# Reading a nanobody interface on restriction endonuclease subunit S

The starting design is a nanobody that lays its three CDRs and part of its framework against a largely helical, aromatic face of restriction endonuclease subunit S from an unclassified Olsenella. The target sequence may represent a single domain. All structures and binding effects here are computed predictions, and none is an experimental measurement.

Target: MKIEDICTRICSGGTPKSGKAEYYENGTIPWLNTKEINFNRIQATETFITEEGLNNSSAKWIKPHAVIVAMYGATAGRVAVAETPLTTNQACCNLEVDETIADYRYIYYWGWYRFSVPFSLGCKG

Starting nanobody: QVQLQESGGGLVQAGGSLRLSCTTSGLTSDYFIISWFRQAPGEEREFVGAIRYINGKTDYADSVKGRFTISRDNAKNTFYLQMNSLKTEDTAVYYCAAFEPSPYYLTEFSLYWGQGTQVTVSS

In silico complex, binder last:
Amino acid sequence: MKIEDICTRICSGGTPKSGKAEYYENGTIPWLNTKEINFNRIQATETFITEEGLNNSSAKWIKPHAVIVAMYGATAGRVAVAETPLTTNQACCNLEVDETIADYRYIYYWGWYRFSVPFSLGCKG
Amino acid sequence: QVQLQESGGGLVQAGGSLRLSCTTSGLTSDYFIISWFRQAPGEEREFVGAIRYINGKTDYADSVKGRFTISRDNAKNTFYLQMNSLKTEDTAVYYCAAFEPSPYYLTEFSLYWGQGTQVTVSS
Repeated sequence: MKIEDICTRICSGGTPKSGKAEYYENGTIPWLNTKEINFNRIQATETFITEEGLNNSSAKWIKPHAVIVAMYGATAGRVAVAETPLTTNQACCNLEVDETIADYRYIYYWGWYRFSVPFSLGCKG
Repeated sequence: QVQLQESGGGLVQAGGSLRLSCTTSGLTSDYFIISWFRQAPGEEREFVGAIRYINGKTDYADSVKGRFTISRDNAKNTFYLQMNSLKTEDTAVYYCAAFEPSPYYLTEFSLYWGQGTQVTVSS
């Protein structure tokens, strides 16, 4: 089986302009950074963005049970599972699994063995 | 050629215990995961639990945590689902499955299924 054939969507996230406080202050939308990815299940994020931030960036809602792979830097290849709806920065590759085809846990377990292979998934910012 | 065969299903009274076995052949590396699923008539197949072969790490559905335990034998070809404190809602066909990452293509894996074994829990 190929991972891309069992996903409904494979996408990166986005980062609202950091110099615009209206994209971040008082935000209620969970926004995941790669530093929070470490073979774990994500129930909450440290950072939030506003509706304005969401609407003015490539950030997008990611479904629960999506498998999230860090693509770059010191965290590259780390994997997590979204336990709640959330958004992510652009350095996350988000694998939304078609649960009618395969259990999302198999993609999460694949990440445990394939620690350094996020680049072959076709994720685009 | 990977093959999986379940055994140990049957009729058991509520509150009882049953142990299912999954005998494997053809898995050539230690980098696989054995999992158990179940399906009751008219329902979707439901995840029960899994064991990561290389380190024994397990994962369970909330509905069976504390009642079901997955283990393996020292010969590395048989896996067990120990089911304790059985309830009538545990009645289903139980399947074992093997997840094996491809040794050749980094974004590929294989998934193999057994034929299933019936478990019936009566009150």

Numbering runs sequentially along each chain, without an antibody scheme. Target residues are always labelled as such; all others belong to the nanobody.

In the middle of the site, Ser35, Phe37, Phe99 and Leu111 surround target Tyr106. CDR1 and CDR2 cover target Tyr109, Trp112 and Tyr113, while Asp59 forms salt bridges with target Arg41 and Arg105. CDR3 runs along the start of the target chain, where Thr107 and Phe109 make main-chain hydrogen bonds with target Ile3 and Met1, respectively. Each candidate is made from the best design so far, the template, and compared with it.

## Candidate 1: R52I

Arg52 in CDR2 lies against target Trp112 and Tyr113 and hydrogen-bonds to the latter. With isoleucine here, predicted affinity rises sharply, and this candidate becomes the template.

Ile52 gives up the hydrogen bond but keeps both aromatic neighbours and adds target Tyr109. Ile33 and Ser35 also settle against target Tyr106, although Leu106 loses its backbone hydrogen bond to target Trp110. A compact hydrocarbon probably suits this cluster of rings better than a flexible, charged side chain that is costly to desolvate.

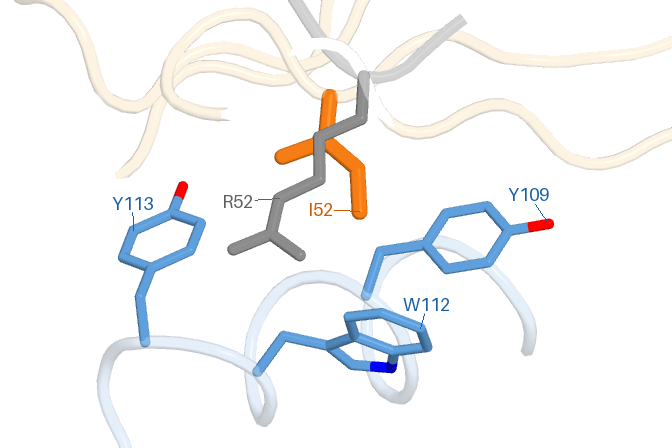
R52I beside target Tyr109, Trp112 and Tyr113, with the old side chain gray, the new one orange and target residues blue. The close-ups each come from a single predicted structure, whose polar contacts are dashed; the text goes by what most predictions agree on, which may be fewer bonds.

## Candidate 2: F109W

Phe109 in CDR3 sits among target Met1, Ile3, Ile6 and Trp110, its backbone paired with that of the methionine. Tryptophan is strongly disfavored by the calculation. No reliable binding pose emerges, so any explanation is an inference, but the larger indole may not fit without disturbing that pairing.

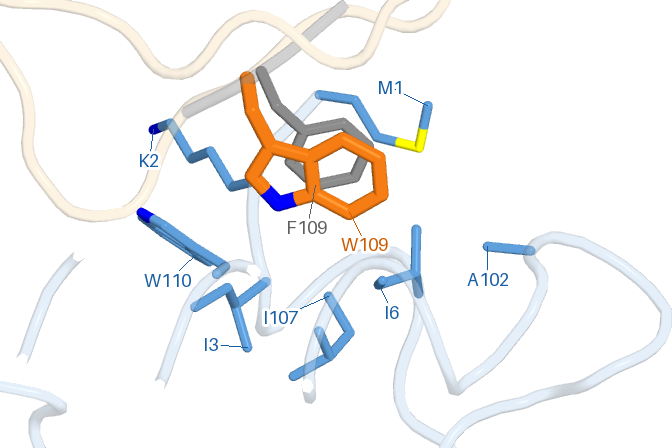
F109W with target Met1, Ile3, Ile6 and Trp110.

## Candidate 3: S35T + F109L

Ser35 in CDR1 touches and hydrogen-bonds to target Tyr106, and Phe109 occupies the hydrophobic patch around target Ile3. Predicted affinity falls steeply for the pair, and the nanobody cannot be placed with confidence. Threonine's extra methyl could crowd the tyrosine, or leucine could underfill the patch; the two effects cannot be separated.

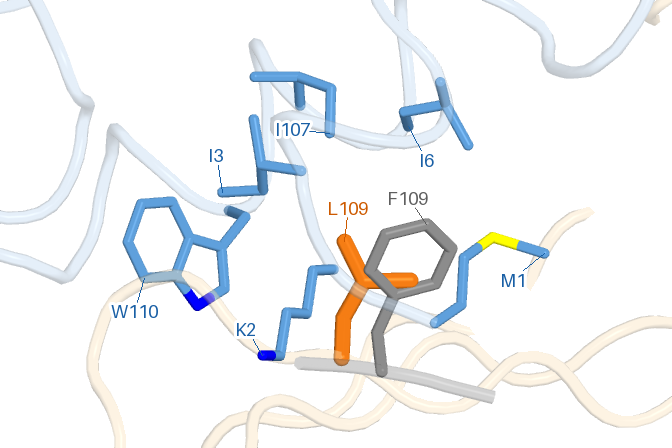
F109L among target Met1, Ile3, Ile6 and Trp110.

## Candidate 4: D59N + E108D

Asp59 in CDR2 forms a salt bridge with target Arg41 and a hydrogen bond with target Tyr109, while Glu108 in CDR3 rests on target Met1 and Lys2. The calculation strongly disfavors this combination and leaves the pose uncertain. Both substitutions are conservative, yet one removes a charge and the other shortens a side chain's reach, and either might be responsible.

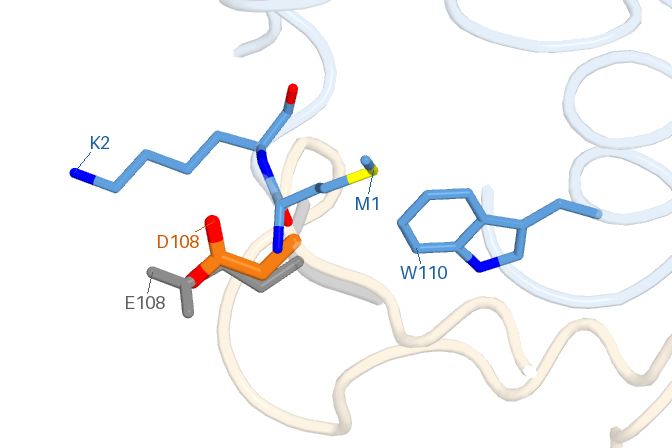
E108D, overlaid on the template's pose, near target Met1, Lys2 and Trp110.

## Candidate 5: F99L

The ring of Phe99 in CDR3 meets target Tyr106, Ile107 and Trp110. Leucine brings a large fall in predicted affinity, with no dependable pose. Hydrophobicity alone appears insufficient here, perhaps because it takes a broad, flat ring to span the two target aromatics.

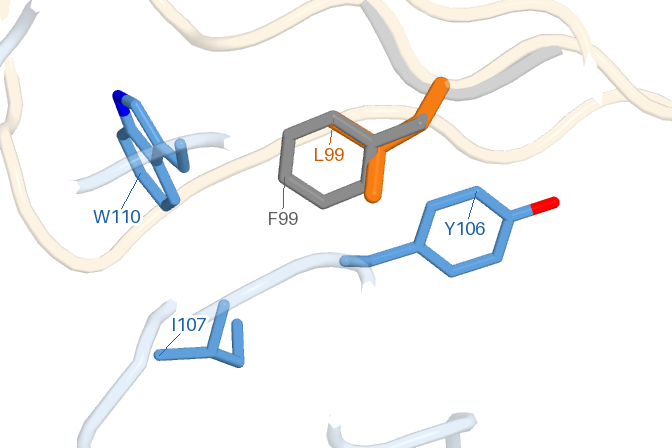
F99L, overlaid on the template's pose, beside target Tyr106, Ile107 and Trp110.

## Candidate 6: F99M + L106Q

Here Phe99, against target Tyr106, Ile107 and Trp110, changes along with its CDR3 neighbour Leu106, which touches target Val117. Predicted affinity falls, and the template stands.

Met99 keeps both aromatic partners and trades target Ile107 for target Tyr109. Gln106 leaves target Val117 and makes a backbone hydrogen bond to target Trp110, while Ser35 loses its bond to target Tyr106. Methionine may be an imperfect stand-in for the ring, though the polar glutamine could also contribute to the loss.

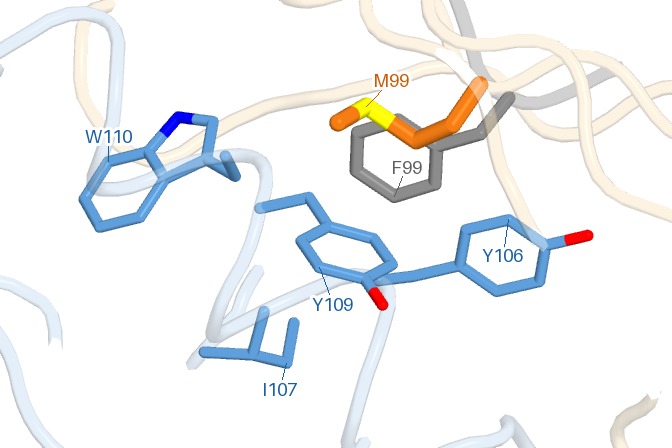
F99M with target Tyr106, Ile107, Tyr109 and Trp110.

## Candidate 7: Y31A + F109R

Tyr31 in CDR1 leans on target Tyr113 and bonds to it through the backbone; Phe109 contacts target Met1, Ile3, Ile6 and Trp110. This candidate is heavily disfavored by the calculation and has no well-defined pose. Putting a charge into a hydrophobic patch is a plausible cause, but removing the tyrosine ring may matter too.

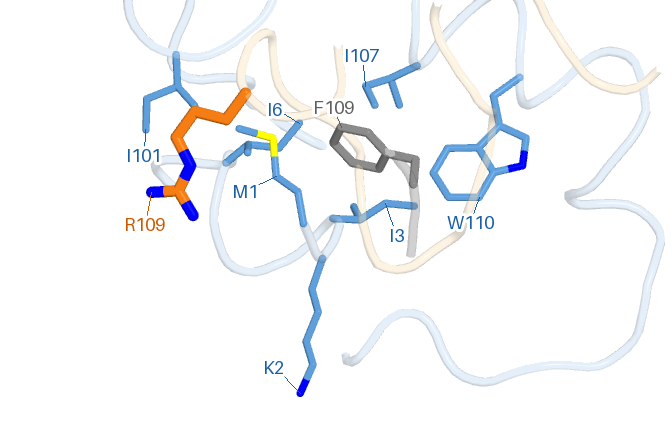
F109R, overlaid on the template's pose, near target Met1, Ile3, Ile6 and Ile101.

## Candidate 8: I52M + F109R

The same arginine substitution now accompanies a change to Ile52, which nestles against target Tyr109, Trp112 and Tyr113. Predicted affinity again falls far below the template's, with no trustworthy pose. Suspicion rests on the shared F109R, although neither candidate isolates it, and we learn little about methionine at position 52.

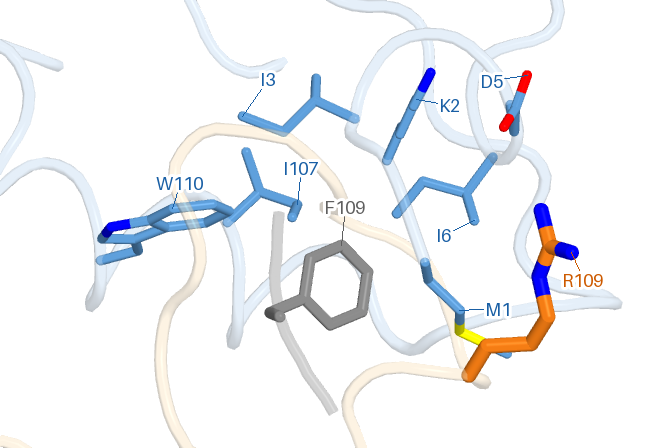
F109R, overlaid on the template's pose, near target Met1, Ile3, Asp5 and Ile6.

## Candidate 9: D30S + Y104R

Neither Asp30 in CDR1 nor Tyr104 in CDR3 makes a lasting contact with the target. The calculation strongly favors the pair, and both substitutions enter the template.

Ser30 and Arg104 have no steady partners either, so contacts do not explain the gain. The more positive net charge or a shift in loop conformation might contribute, but neither substitution can take the credit alone.

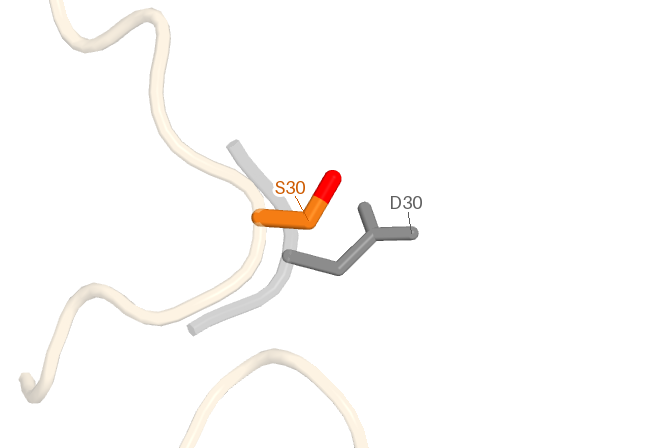
D30S, with no target residue near enough to draw.

## Candidate 10: F99L + P101N

In the new template, Phe99 still meets target Tyr106, Ile107 and Trp110, and nearby Pro101 touches the same tryptophan. Replacing both makes predicted affinity fall sharply and leaves the pose unresolved. F99L was damaging by itself on the earlier template and may suffice here, although losing the proline could also loosen CDR3.

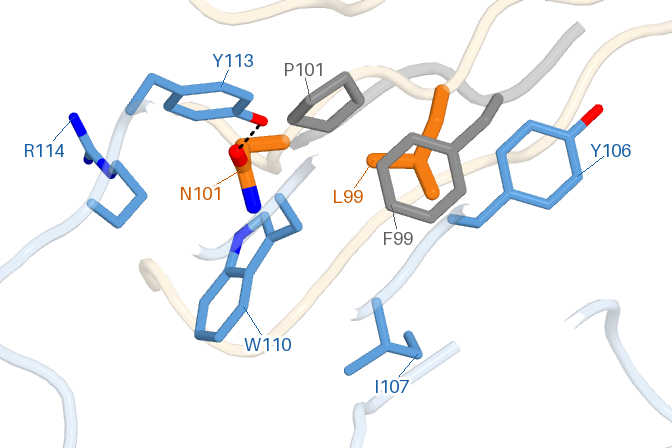
F99L + P101N with target Tyr106, Ile107, Trp110, Tyr113 and Arg114.

## Candidate 11: D59E + T107S

Asp59 now touches and hydrogen-bonds to target Tyr109, without a steady salt bridge. Thr107 in CDR3 both pairs with the backbone of target Ile3 and packs against that residue. The result is a large fall in predicted affinity.

Glu59 keeps target Tyr109 and gains a salt bridge to target Arg41. Ser107 retains the backbone bond but loses the packing, and Phe109 parts from target Trp110. The lost nonpolar contact may outweigh the new ion pair.

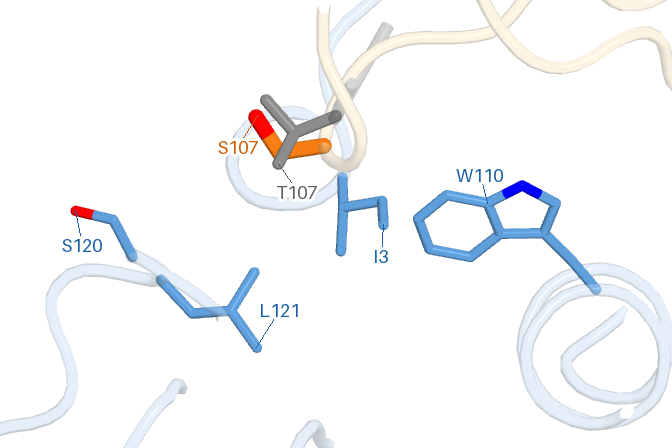
T107S near target Ile3, Trp110, Ser120 and Leu121.

## Candidate 12: D59E

This time Asp59, the partner of target Tyr109, changes alone. Glutamate is strongly disfavored by the calculation, so T107S is not needed for a large loss.

The salt bridge to target Arg41 forms again, but packing is lost between Ile33 and target Tyr106, Thr107 and target Ile3, and Phe109 and target Trp110. The extra methylene may nudge the whole nanobody out of its best seating.

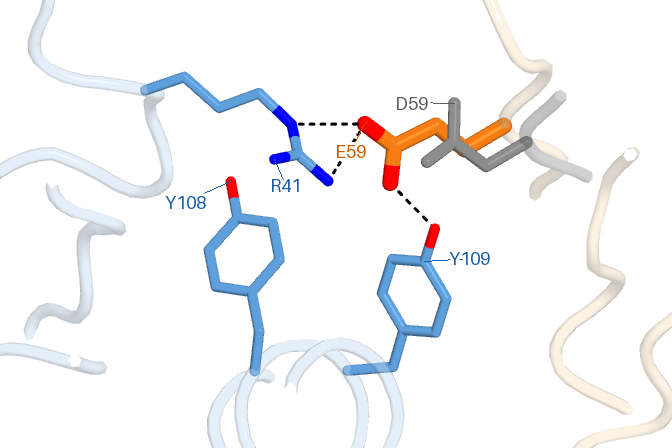
D59E beside target Arg41, Tyr108 and Tyr109.

## Candidate 13: Y31A + D59P

Tyr31 rests on target Tyr113, and Asp59 bonds to target Tyr109. With alanine and proline in their places, predicted affinity falls a long way and no convincing pose remains. Proline cannot supply the side-chain hydrogen bond and may distort the local backbone, but its effect is entangled with the loss of the Tyr31 ring.

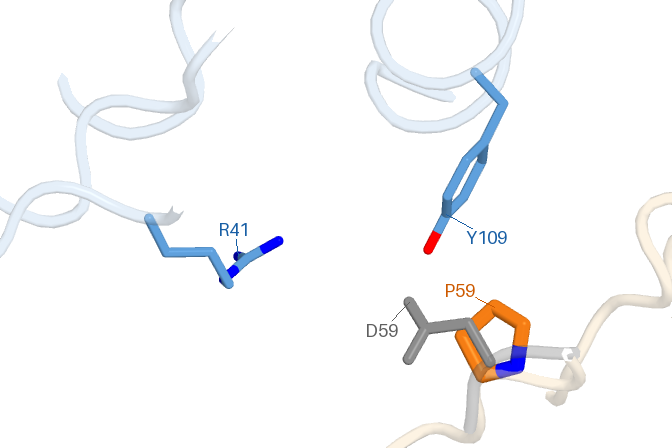
D59P with target Arg41 and Tyr109.

## Candidate 14: A98M

Ala98, at the base of CDR3, only grazes target Tyr106. The calculation disfavors methionine by a wide margin.

Met98 finds no stable target partner. Some contacts appear elsewhere, including Pro101 with target Tyr113, but Ile33, Thr107 and Phe109 lose the same packing as with D59E. The added bulk probably acts indirectly, by changing how the loops sit.

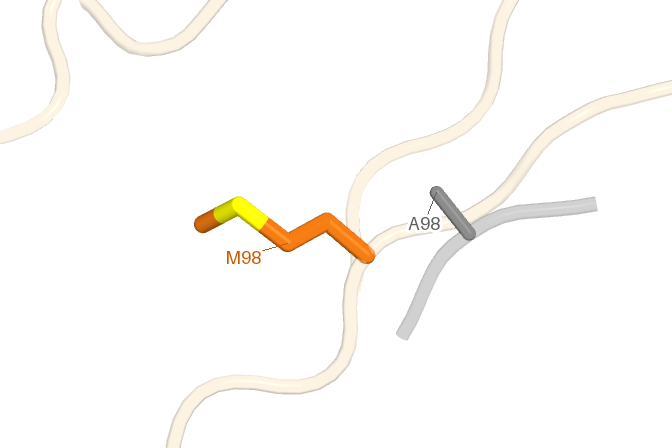
A98M, with no target residue close enough to show.

## Candidate 15: F32N + Y105R

Phe32 in CDR1 and Tyr105 in CDR3 both lack persistent target contacts. Predicted affinity rises when they are replaced, and the pair is carried into the template.

The nanobody's new Asn32 and Arg105 do not engage the target steadily either. Elsewhere, Asn55 gains contact with target Tyr113, and Leu106 and Thr107 reach target Pro118. An adjustment of the loops could account for the gain, though which substitution drives it is unknown.

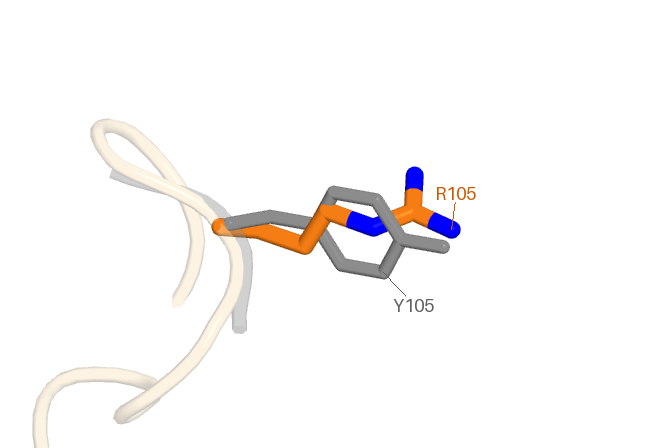
Y105R, with no target residue within drawing range.

## Candidate 16: F99G

Glycine removes the side chain with which Phe99 contacts target Tyr106, Ile107 and Trp110. Predicted affinity falls steeply, and the complex has no reliable pose. A gap in the interface and a more flexible CDR3 are likely reasons, consistent with the losses in the leucine and methionine candidates.

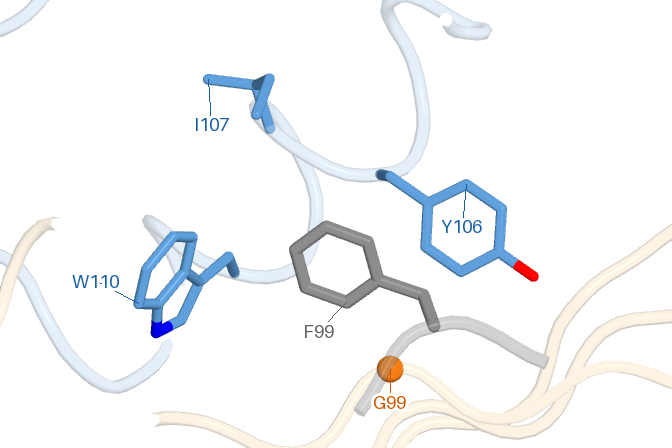
F99G beside target Tyr106, Ile107 and Trp110.

## The resulting design: D30S + F32N + R52I + Y104R + Y105R

Candidate 15 is the best design overall. The calculation strongly favors it over the starting nanobody, and its interface is predicted with confidence.

Final nanobody: QVQLQESGGGLVQAGGSLRLSCTTSGLTSSYNIISWFRQAPGEEREFVGAIIYINGKTDYADSVKGRFTISRDNAKNTFYLQMNSLKTEDTAVYYCAAFEPSPRRLTEFSLYWGQGTQVTVSS

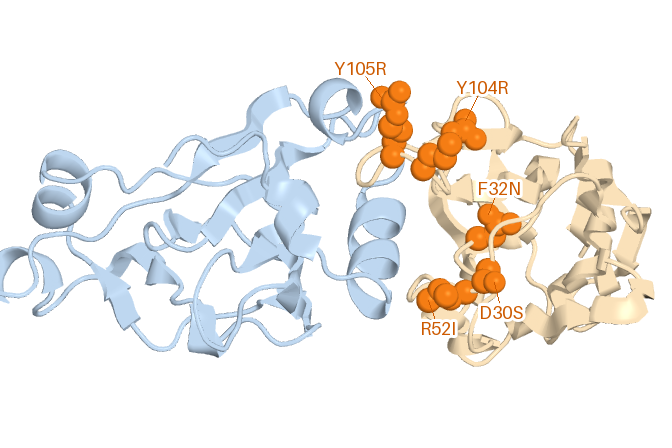
The final complex, with the target pale blue, the nanobody pale orange and the side chains that differ from the start as orange spheres.

## What this target wants from a binder

The predictions favor closely fitted nonpolar side chains against the target's aromatic face. The cleanest evidence is for isoleucine over arginine at position 52, against target Tyr109, Trp112 and Tyr113, and for phenylalanine at 99, against target Tyr106 and Trp110. Phenylalanine is also preferred at 109, on target Met1, Ile3 and Ile6: tryptophan is disfavored alone, and leucine and arginine are disfavored in combinations.

Around these, the favored design keeps a short aspartate at 59 bonded to target Tyr109, Ser35 bonded to target Tyr106, and the backbone pairing of Thr107 and Phe109 with the start of the target chain. Framework Phe37 and Phe47 also contact the target, but no candidate tests them.

The calculations argue against shrinking Phe99, enlarging Phe109, putting methionine's bulk at 98, or lengthening Asp59 for the sake of a salt bridge. They favor polar residues at 30 and 32 together with arginines at 104 and 105, all outside the steady contacts, although that evidence comes only from paired substitutions and its mechanism is uncertain.